# Mutating a nanobody against a ribosomal subunit interface protein

The target is a ribosomal subunit interface protein from the Bacteroidota/Chlorobiota group.

Target sequence: MTTEVTFRHFDAKKHPTLHDMALESADKFTQYHSTILSTHVEFTNEPEEKVVEFRVNANGKVVVASDNTDDFKKSLAGAEDKMIRQLKKLKTKTNNHDHERFAPETDKPEF

Starting nanobody, numbered sequentially along its chain: DVQLVESGGGLVNPGGSLRLSCAASGRTSRIDITGWFRQAPGKEREFVVAIYRDGSTEDAVSLEGRFTISRDNAKNTVYLQINSLRPEDTAVYYCASFVGNPTYIVNDPSEYDYWGQGTLVTVSS

Structure prediction before any mutation:
């Protein structure tokens, strides 16, 4: 899995915790889908909002989720929640109609 | 609402190049993404390439970089440059977009709300 973090319209060195938080989010996504090929995280500083966007390649499907608030950490948490919901939805759709193998992995975010 | 019109399709020889245009009108400032799809006879609609609001792109890996997307914001037009054309590239090419969606799957045609009528590209065999 490859993770790339990009910062737009601001100095990444002034926000070292955002990079680490983005890497933690990317690691979490692997708990909700068995095949994460890449994750790209983009932080954008706009005049009226702090935007966070995830682009996740989940086994060939490129899922995008974003959020924007007045604070990057809030936006990151919101975008992360949206991405996790989408990844769970993809896994449920894939496993639909098959034999039960385990309790579904999507029941708990903490495997 | 957004309206999309493709142009530039035609008959080309193998190894040739072609540039398709997707002209957008209406509330184009709200477009989150513009993508190109294609549909060959008897096949499902296939993702080719997309351009995000920020100008970055997403390509179908199987197309080996022969398809390049670009955008001219002054003309509200997105282009698809197709190089080294092969007979298997014969298809109807569609541009598509959507607006205002905080989550989506880039390469899933069901995510796209607005579609052009399509432009036919035929590569002689």
């Amino acid at each position: 899995m490859t993770t790339e973090v990009t910062f737009r319209h601001f100095d990444a060195k002034k926000h070292p915790t955002l990079h680490d938080m983005a890497l933690e989010s990317a690691d979490k996504f692997t708990q909700y889908h068995s095949t994460i090929l890449s994750t790209h995280v983009e932080f954008t500083n706009e005049p009226e909002e702090k935007v966070v966007e995830f682009r996740v390649n989940a086994n060939g499907k490129v899922v995008v989720a974003s959020d924007n608030t007045d604070d990057f950490k809030k936006s990151l948490a919101g975008a992360e929640d949206k991405m996790i919901r989408q990844l769970k939805k993809l896994k449920t759709k894939t496993n639909n109609h098959d034999h039960e193998r385990f309790a579904p992995e999507t029941d708990k975010p903490e495997f | 609402d957004v309206q999309l019109v493709e142009s530039g399709g035609g008959l080309v020889n193998p190894g040739g190049s072609l540039r398709l245009s997707c002209a957008a009108s209406g509330r184009t400032s709200r477009i989150d993404i513009t993508g190109w799809f294609r549909q060959a006879p008897g096949k499902e609609r296939e993702f080719v390439v997309a351009i995000y609001r920020d100008g970055s792109t997403e390509d179908a890996v199987s197309l080996e970089g022969r398809f390049t997307i670009s955008r001219d914001n002054a003309k509200n037009t997105v282009y698809l440059q197709i190089n080294s054309l092969r007979p298997e590239d014969t298809a109807v090419y569609y541009c598509a977009s959507f607006v205002g969606n905080p989550t989506y799957i880039v390469n899933d045609p069901s995510e796209y709300d607005y579609w052009g009528q399509g432009t036919l590209v035929t590569v002689s065999s």

All structures and binding effects here are model predictions, so experiments might show something different.

## 1. Gly100 to Glu

The nanobody's Gly100, in CDR3, makes no lasting contact with the target. What happens if it becomes glutamate?

Computed binding goes up, and this variant becomes the template. The nanobody settles into a different position, but Glu100 finds no steady partner either, so the contacts do not explain the gain.

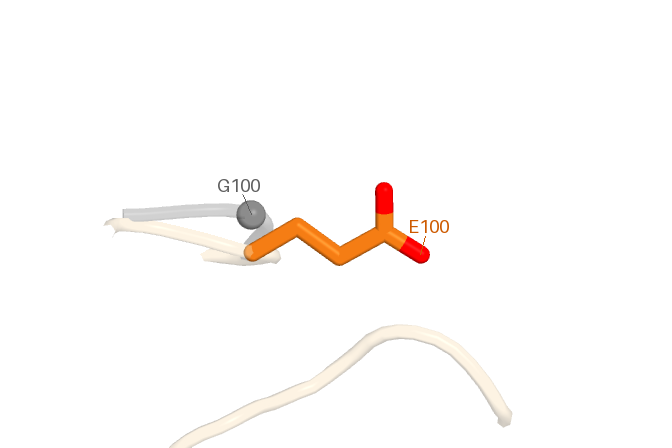
Gly100 to Glu, with the old binder laid onto the new pose (old side chain gray, new orange, target blue, though no target residue is near enough to draw). Each close-up shows one of several predicted models, with close polar atoms joined by dashes; some don't hold up in repeat predictions, and the text doesn't count them.

## 2. Pro102 to Leu, Tyr104 to Phe

In CDR3, Pro102 rests against the target's Lys82 and Tyr104 against its Val64, while their backbones hydrogen-bond to those of target Ser66 and Val64. How do leucine and phenylalanine compare?

Predicted binding is much weaker. The backbone bonds and Val64 packing survive, but Leu102 loses Lys82 and the nanobody shifts. Leucine's bulk or the missing tyrosine hydroxyl could be responsible.

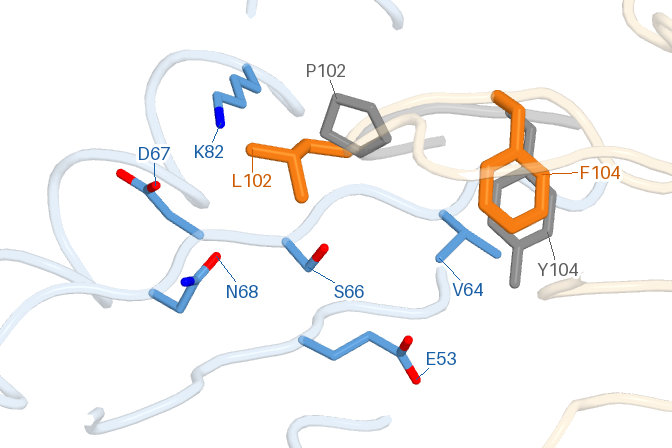
Pro102 to Leu and Tyr104 to Phe, with target Val64, Ser66 and Lys82.

## 3. Pro102 to Ser, Ile105 to Tyr

Pro102 meets the target's Ser66 and Lys82, while CDR3's Ile105 only grazes target Lys61, Val62, Val63 and Leu90. What do serine and tyrosine do here?

The pair is expected to reduce affinity sharply, and the nanobody can no longer be placed reliably. A large ring at 105 might crowd the target, but the serine's share is unknown.

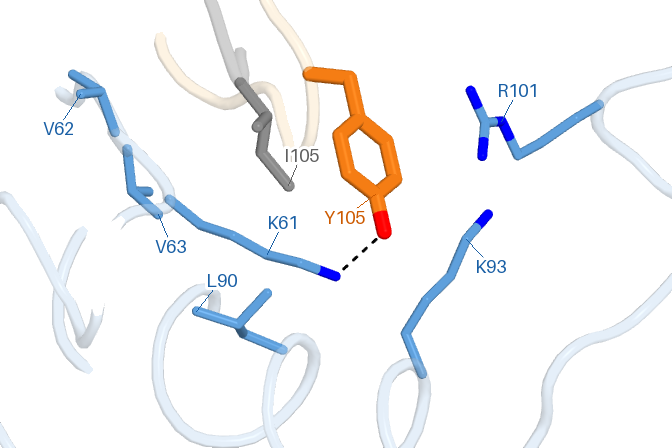
Ile105 to Tyr, with target Lys61, Val62, Val63 and Leu90.

## 4. Tyr52 to Glu, Pro109 to Glu

CDR2's Tyr52 lies against the target's Arg55, and CDR3's Pro109 has no regular partner. How does glutamate at both positions fare?

This variant comes out far behind in the prediction. Glu52 forms a salt bridge with Arg55 but sits near the target's negative Glu53, and Glu109 remains unengaged. The nanobody moves: its Ile105 gains target Leu90, while its Asp54 and Ser56 lose their bonds to Arg55. The new salt bridge may simply displace a better arrangement.

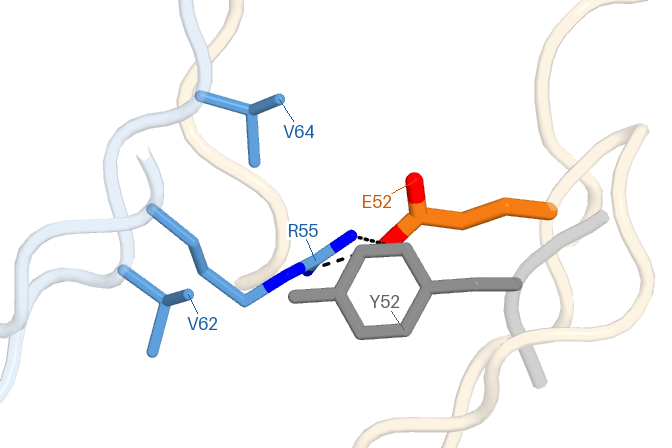
Tyr52 to Glu, with target Arg55, Val62 and Val64.

## 5. Thr103 to Arg

CDR3's Thr103 nestles between the target's strand residue Ala65 and its helix residues Lys82 and Gln86. How does arginine affect the fit?

Computed binding goes down steeply, and no dependable binding arrangement emerges. Arginine is probably too long for this spot, and it would bring positive charge close to Lys82.

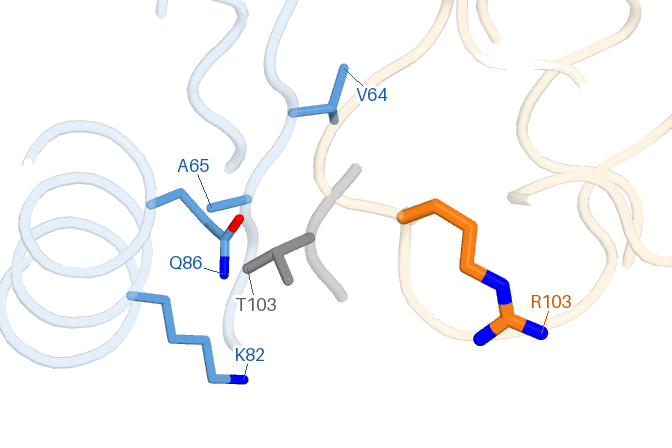
Thr103 to Arg, with target Ala65, Lys82 and Gln86.

## 6. Glu58 to Arg, Pro109 to Leu

CDR2's Glu58 leans on the target's Val62, whereas Pro109 holds no steady contact. What follows from arginine at 58 and leucine at 109?

The result is expected to be a much weaker binder, and its position on the target is uncertain. Reversing a charge near the target's Arg55 could cause repulsion, although losing Pro109 might also reshape CDR3.

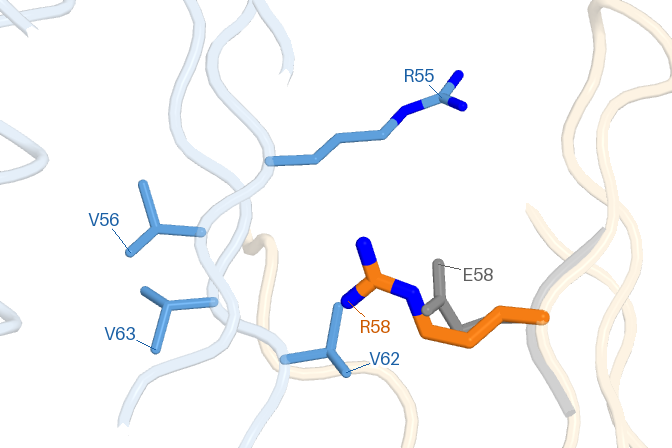
Glu58 to Arg, laid onto the earlier design's pose, with target Arg55 and Val62.

## 7. Tyr52 to Leu, Tyr104 to Glu

The nanobody's Tyr52 lies along target Arg55, and its Tyr104 meets target Val64 through both side chain and backbone. What happens with leucine and glutamate in their places?

Predicted binding is far weaker, with no trustworthy placement. Both aromatic rings disappear at once, so this variant cannot show which matters more.

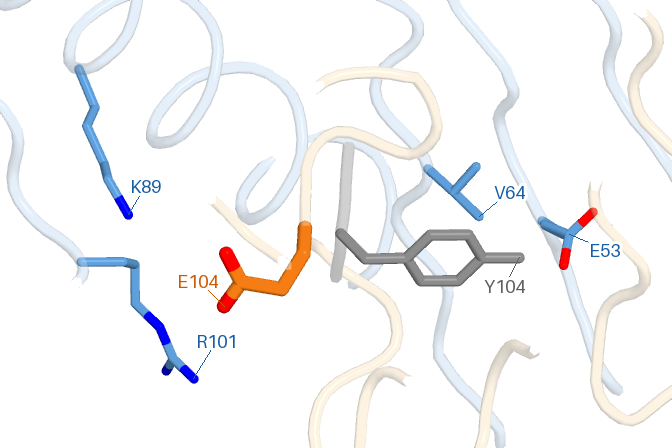
Tyr104 to Glu, with target Glu53 and Val64.

## 8. Tyr104 to Glu

What if Tyr104, the nanobody's partner for target Val64, becomes glutamate while Tyr52 stays?

This mutation is expected to reduce affinity greatly, again leaving the placement unresolved. It is therefore enough by itself to cause a loss like the previous one. A carboxylate is probably a poor cover for the nonpolar Val64, particularly with the target's Glu53 nearby.

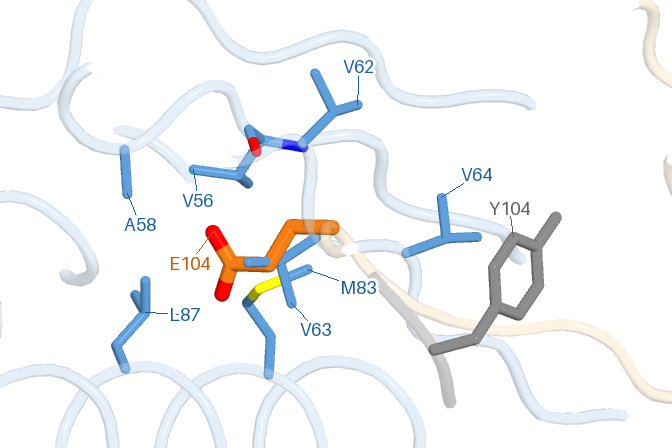
Tyr104 to Glu, laid onto the earlier design's pose, with target Val62, Val63 and Val64.

## 9. Asn107 to Leu

CDR3's Asn107 hydrogen-bonds to the target backbone at Gly60 and Val62, where a loop runs into a strand. How does the similarly sized leucine do?

It falls far behind in the prediction. Leu107 presses against Val62, but the hydrogen bonds vanish and the nanobody shifts. Exposed backbone groups here seem to need a polar partner, which leucine cannot supply.

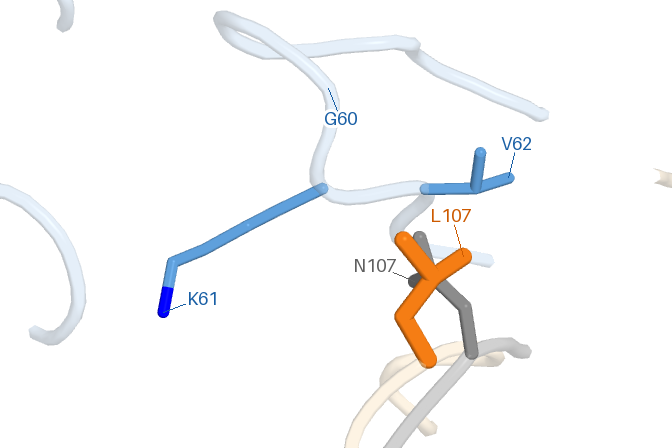
Asn107 to Leu, with target Gly60, Lys61 and Val62.

## 10. Glu58 to Asp, Glu100 to Arg

The nanobody's Glu58 touches target Val62, and its Glu100 has no consistent partner. What comes of shortening the first and reversing the charge of the second?

Computed binding drops a long way, and the complex has no reliable geometry. Aspartate may fall short of Val62, or arginine may undo whatever Glu100 contributes. The effects cannot be separated.

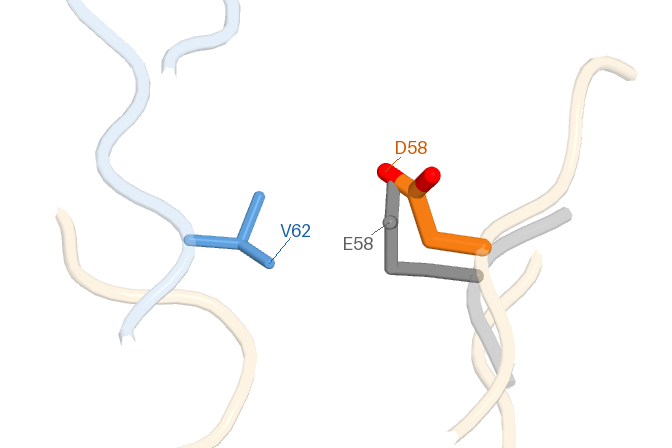
Glu58 to Asp, with target Val62.

## 11. Pro102 to Gly, Thr103 to Val

The nanobody's Pro102 meets target Ser66 and Lys82, and its Thr103 sits against Ala65, Lys82 and Gln86. How do glycine and valine compare?

The pair is expected to enhance affinity, and both mutations join Glu100 in the template. Gly102 keeps the Ser66 backbone bond but gives up Lys82. Val103 touches Lys82 and Gln86 without Ala65, and the nanobody's Tyr52 now reaches target Val64.

Valine is about threonine's size and may better suit the nonpolar stems of the helix side chains, while glycine may let the loop settle. Neither can take the credit alone.

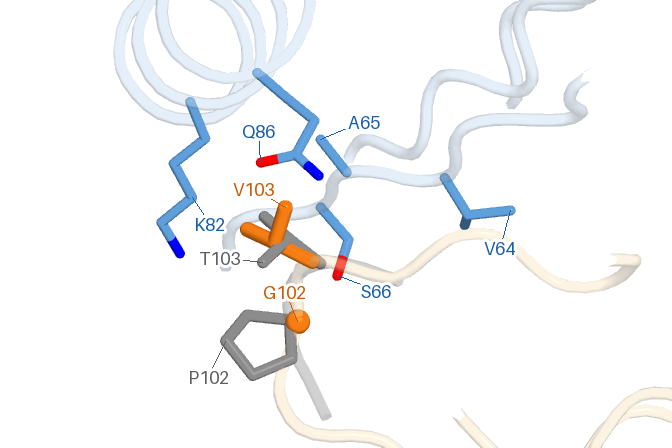
Thr103 to Val and Pro102 to Gly, with target Ala65, Ser66, Lys82 and Gln86.

## 12. Asn101 to Gly, Asn107 to Gln

CDR3's Asn101 has no stable contact. Asn107 bonds to the target backbone at Gly60 and Val62 and now also rests on Lys61 and Val62. What do glycine and the longer glutamine change?

Predicted binding is weaker. Gly101 brushes target Ser66, and Gln107 keeps the hydrogen bonds and Lys61 but stops packing against Val62. As the nanobody shifts, its Val103 gains Ala65 and its Ile105 loses Lys61. Glutamine's extra length may spoil the fit, or a second consecutive glycine may loosen the loop.

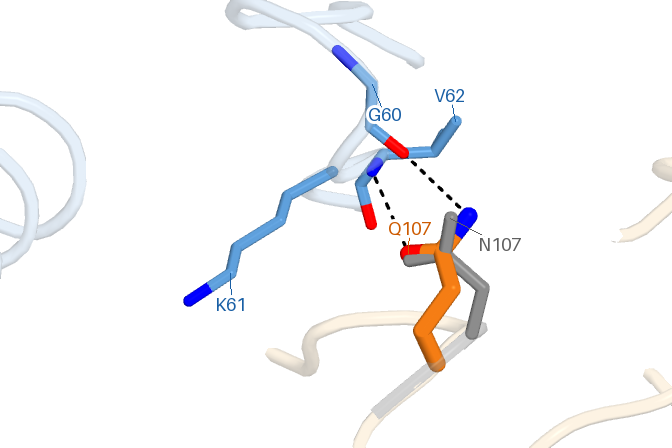
Asn107 to Gln, with target Gly60, Lys61 and Val62.

## 13. Tyr52 to Phe, Ile105 to Val

In the template, Tyr52 touches the target's Arg55 and Val64, and Ile105 its Lys61. What is the effect of trimming a hydroxyl from one and a carbon from the other?

This variant is expected to be a far weaker binder. Both new residues keep those contacts, but target Arg55 trades its salt bridge with the nanobody's Asp54 for one with Glu58. That rearrangement may matter more than the preserved packing.

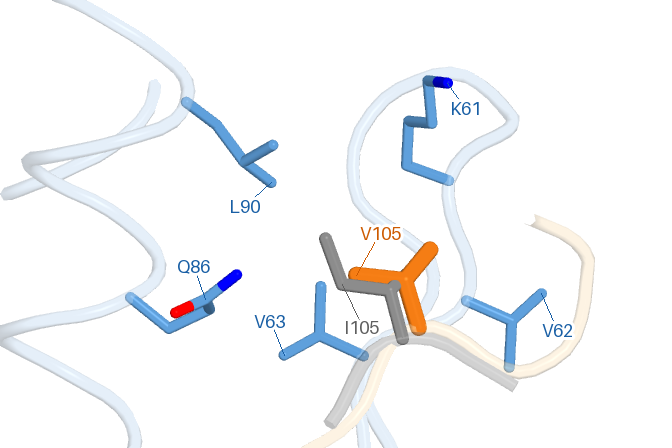
Ile105 to Val, with target Lys61, Val62, Val63 and Leu90.

## 14. Tyr104 to Gly, Ser110 to Gly

CDR3's Tyr104 covers target Val64 and bonds to its backbone, while Ser110 has no fixed partner. How do two glycines fare?

Computed binding goes down heavily. Gly104 keeps only the backbone bond, and Gly110 skims target Lys108. The nanobody moves, bringing its Val106 onto Val64 and its Asp32 near the like-charged target Glu53. Its Tyr52 loses Val64, and its Asp54 loses target Arg8. The missing ring is a likely cause, though Gly110 may contribute.

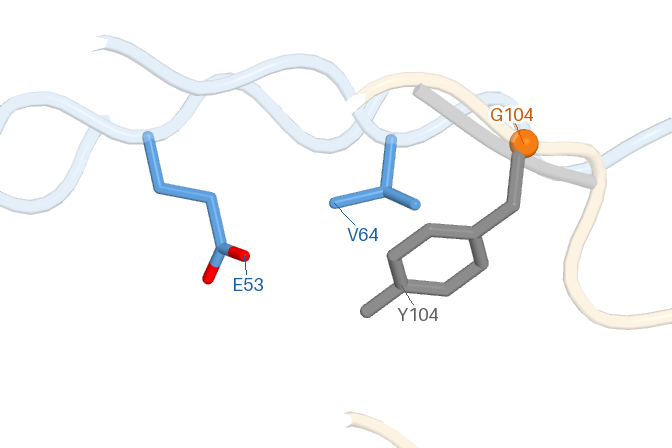
Tyr104 to Gly, with target Glu53 and Val64.

## 15. Tyr52 to Phe

What happens if Tyr52, which lies against the target's Arg55 and Val64, loses its hydroxyl and nothing else changes?

The variant comes out well behind in the prediction, by a large margin. Phe52 keeps Arg55 but loses Val64, and the salt bridge from the nanobody's Asp54 to Arg55 breaks, as it did in variants 4 and 13. The hydroxyl may help organize this polar cluster, although it shows no direct hydrogen bond to the target.

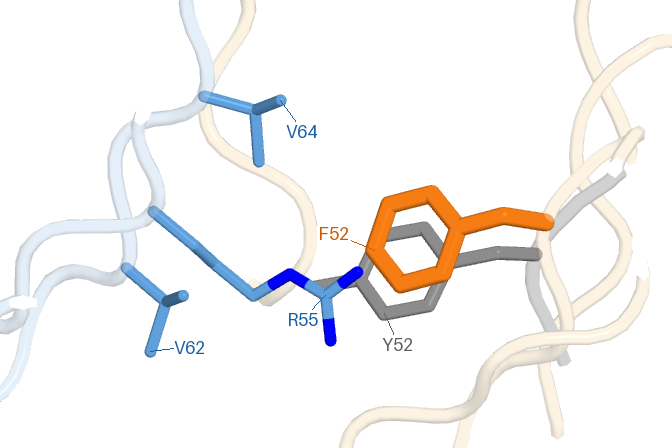
Tyr52 to Phe, with target Arg55, Val62 and Val64.

## 16. Glu58 to Lys

The nanobody's Glu58 rests on target Val62. How does lysine alone compare?

Predicted binding is much weaker. Lys58 makes only glancing contact with target Asn57 and Val62. Elsewhere, the nanobody's Tyr52 loses Val64, its Asp54 loses Arg8, and its Asn107 no longer packs against Val62. Positive charge near the target's Arg55 may unsettle the interface. Since the variant carrying Asp58 also fell behind, length could matter too.

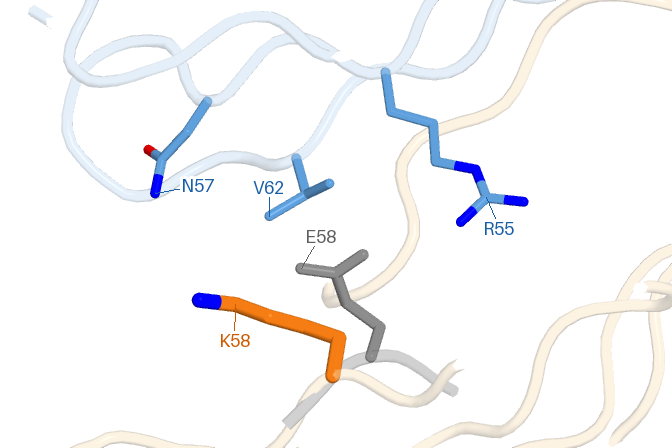
Glu58 to Lys, with target Arg55, Asn57 and Val62.

## What the predictions favor

The best design is variant 11, which carries Gly100 to Glu, Pro102 to Gly and Thr103 to Val. It is expected to bind more strongly than the starting nanobody, and its interface is modelled with confidence.

Final sequence: DVQLVESGGGLVNPGGSLRLSCAASGRTSRIDITGWFRQAPGKEREFVVAIYRDGSTEDAVSLEGRFTISRDNAKNTVYLQINSLRPEDTAVYYCASFVENGVYIVNDPSEYDYWGQGTLVTVSS

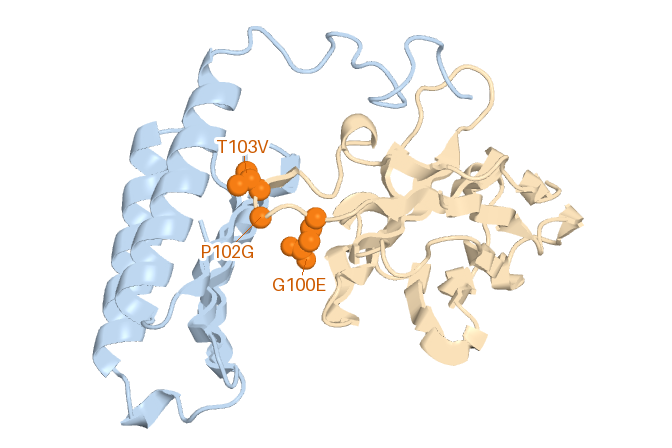
The whole final complex, with the target pale blue, the nanobody pale orange and the side chains that differ from the start as orange spheres.

The predictions favor a CDR3 that runs along the target's strand, with the backbones of nanobody residues 102, 104 and 106 bonding to target Ser66, Val64 and Val62. They favor glycine at 102 together with a compact valine at 103 facing the helix, tyrosine at 104 over Val64, and asparagine at 107 to satisfy the target backbone. Ile105 and Val106 add nonpolar packing. Glutamate at 100 is preferred to glycine for unclear reasons, despite lying near target Glu53 in the final complex.

In CDR2, the predictions favor Tyr52 with its hydroxyl and Glu58 against target Val62. The final complex also has Asp54 bridging target Arg8 and Arg55, despite the nearby Glu42, and Ser56 bonding to Arg55, though neither nanobody residue was mutated.

The clearest choices to avoid, each disfavored on its own in the predictions, are phenylalanine at 52, lysine at 58, arginine at 103, glutamate at 104 and leucine at 107.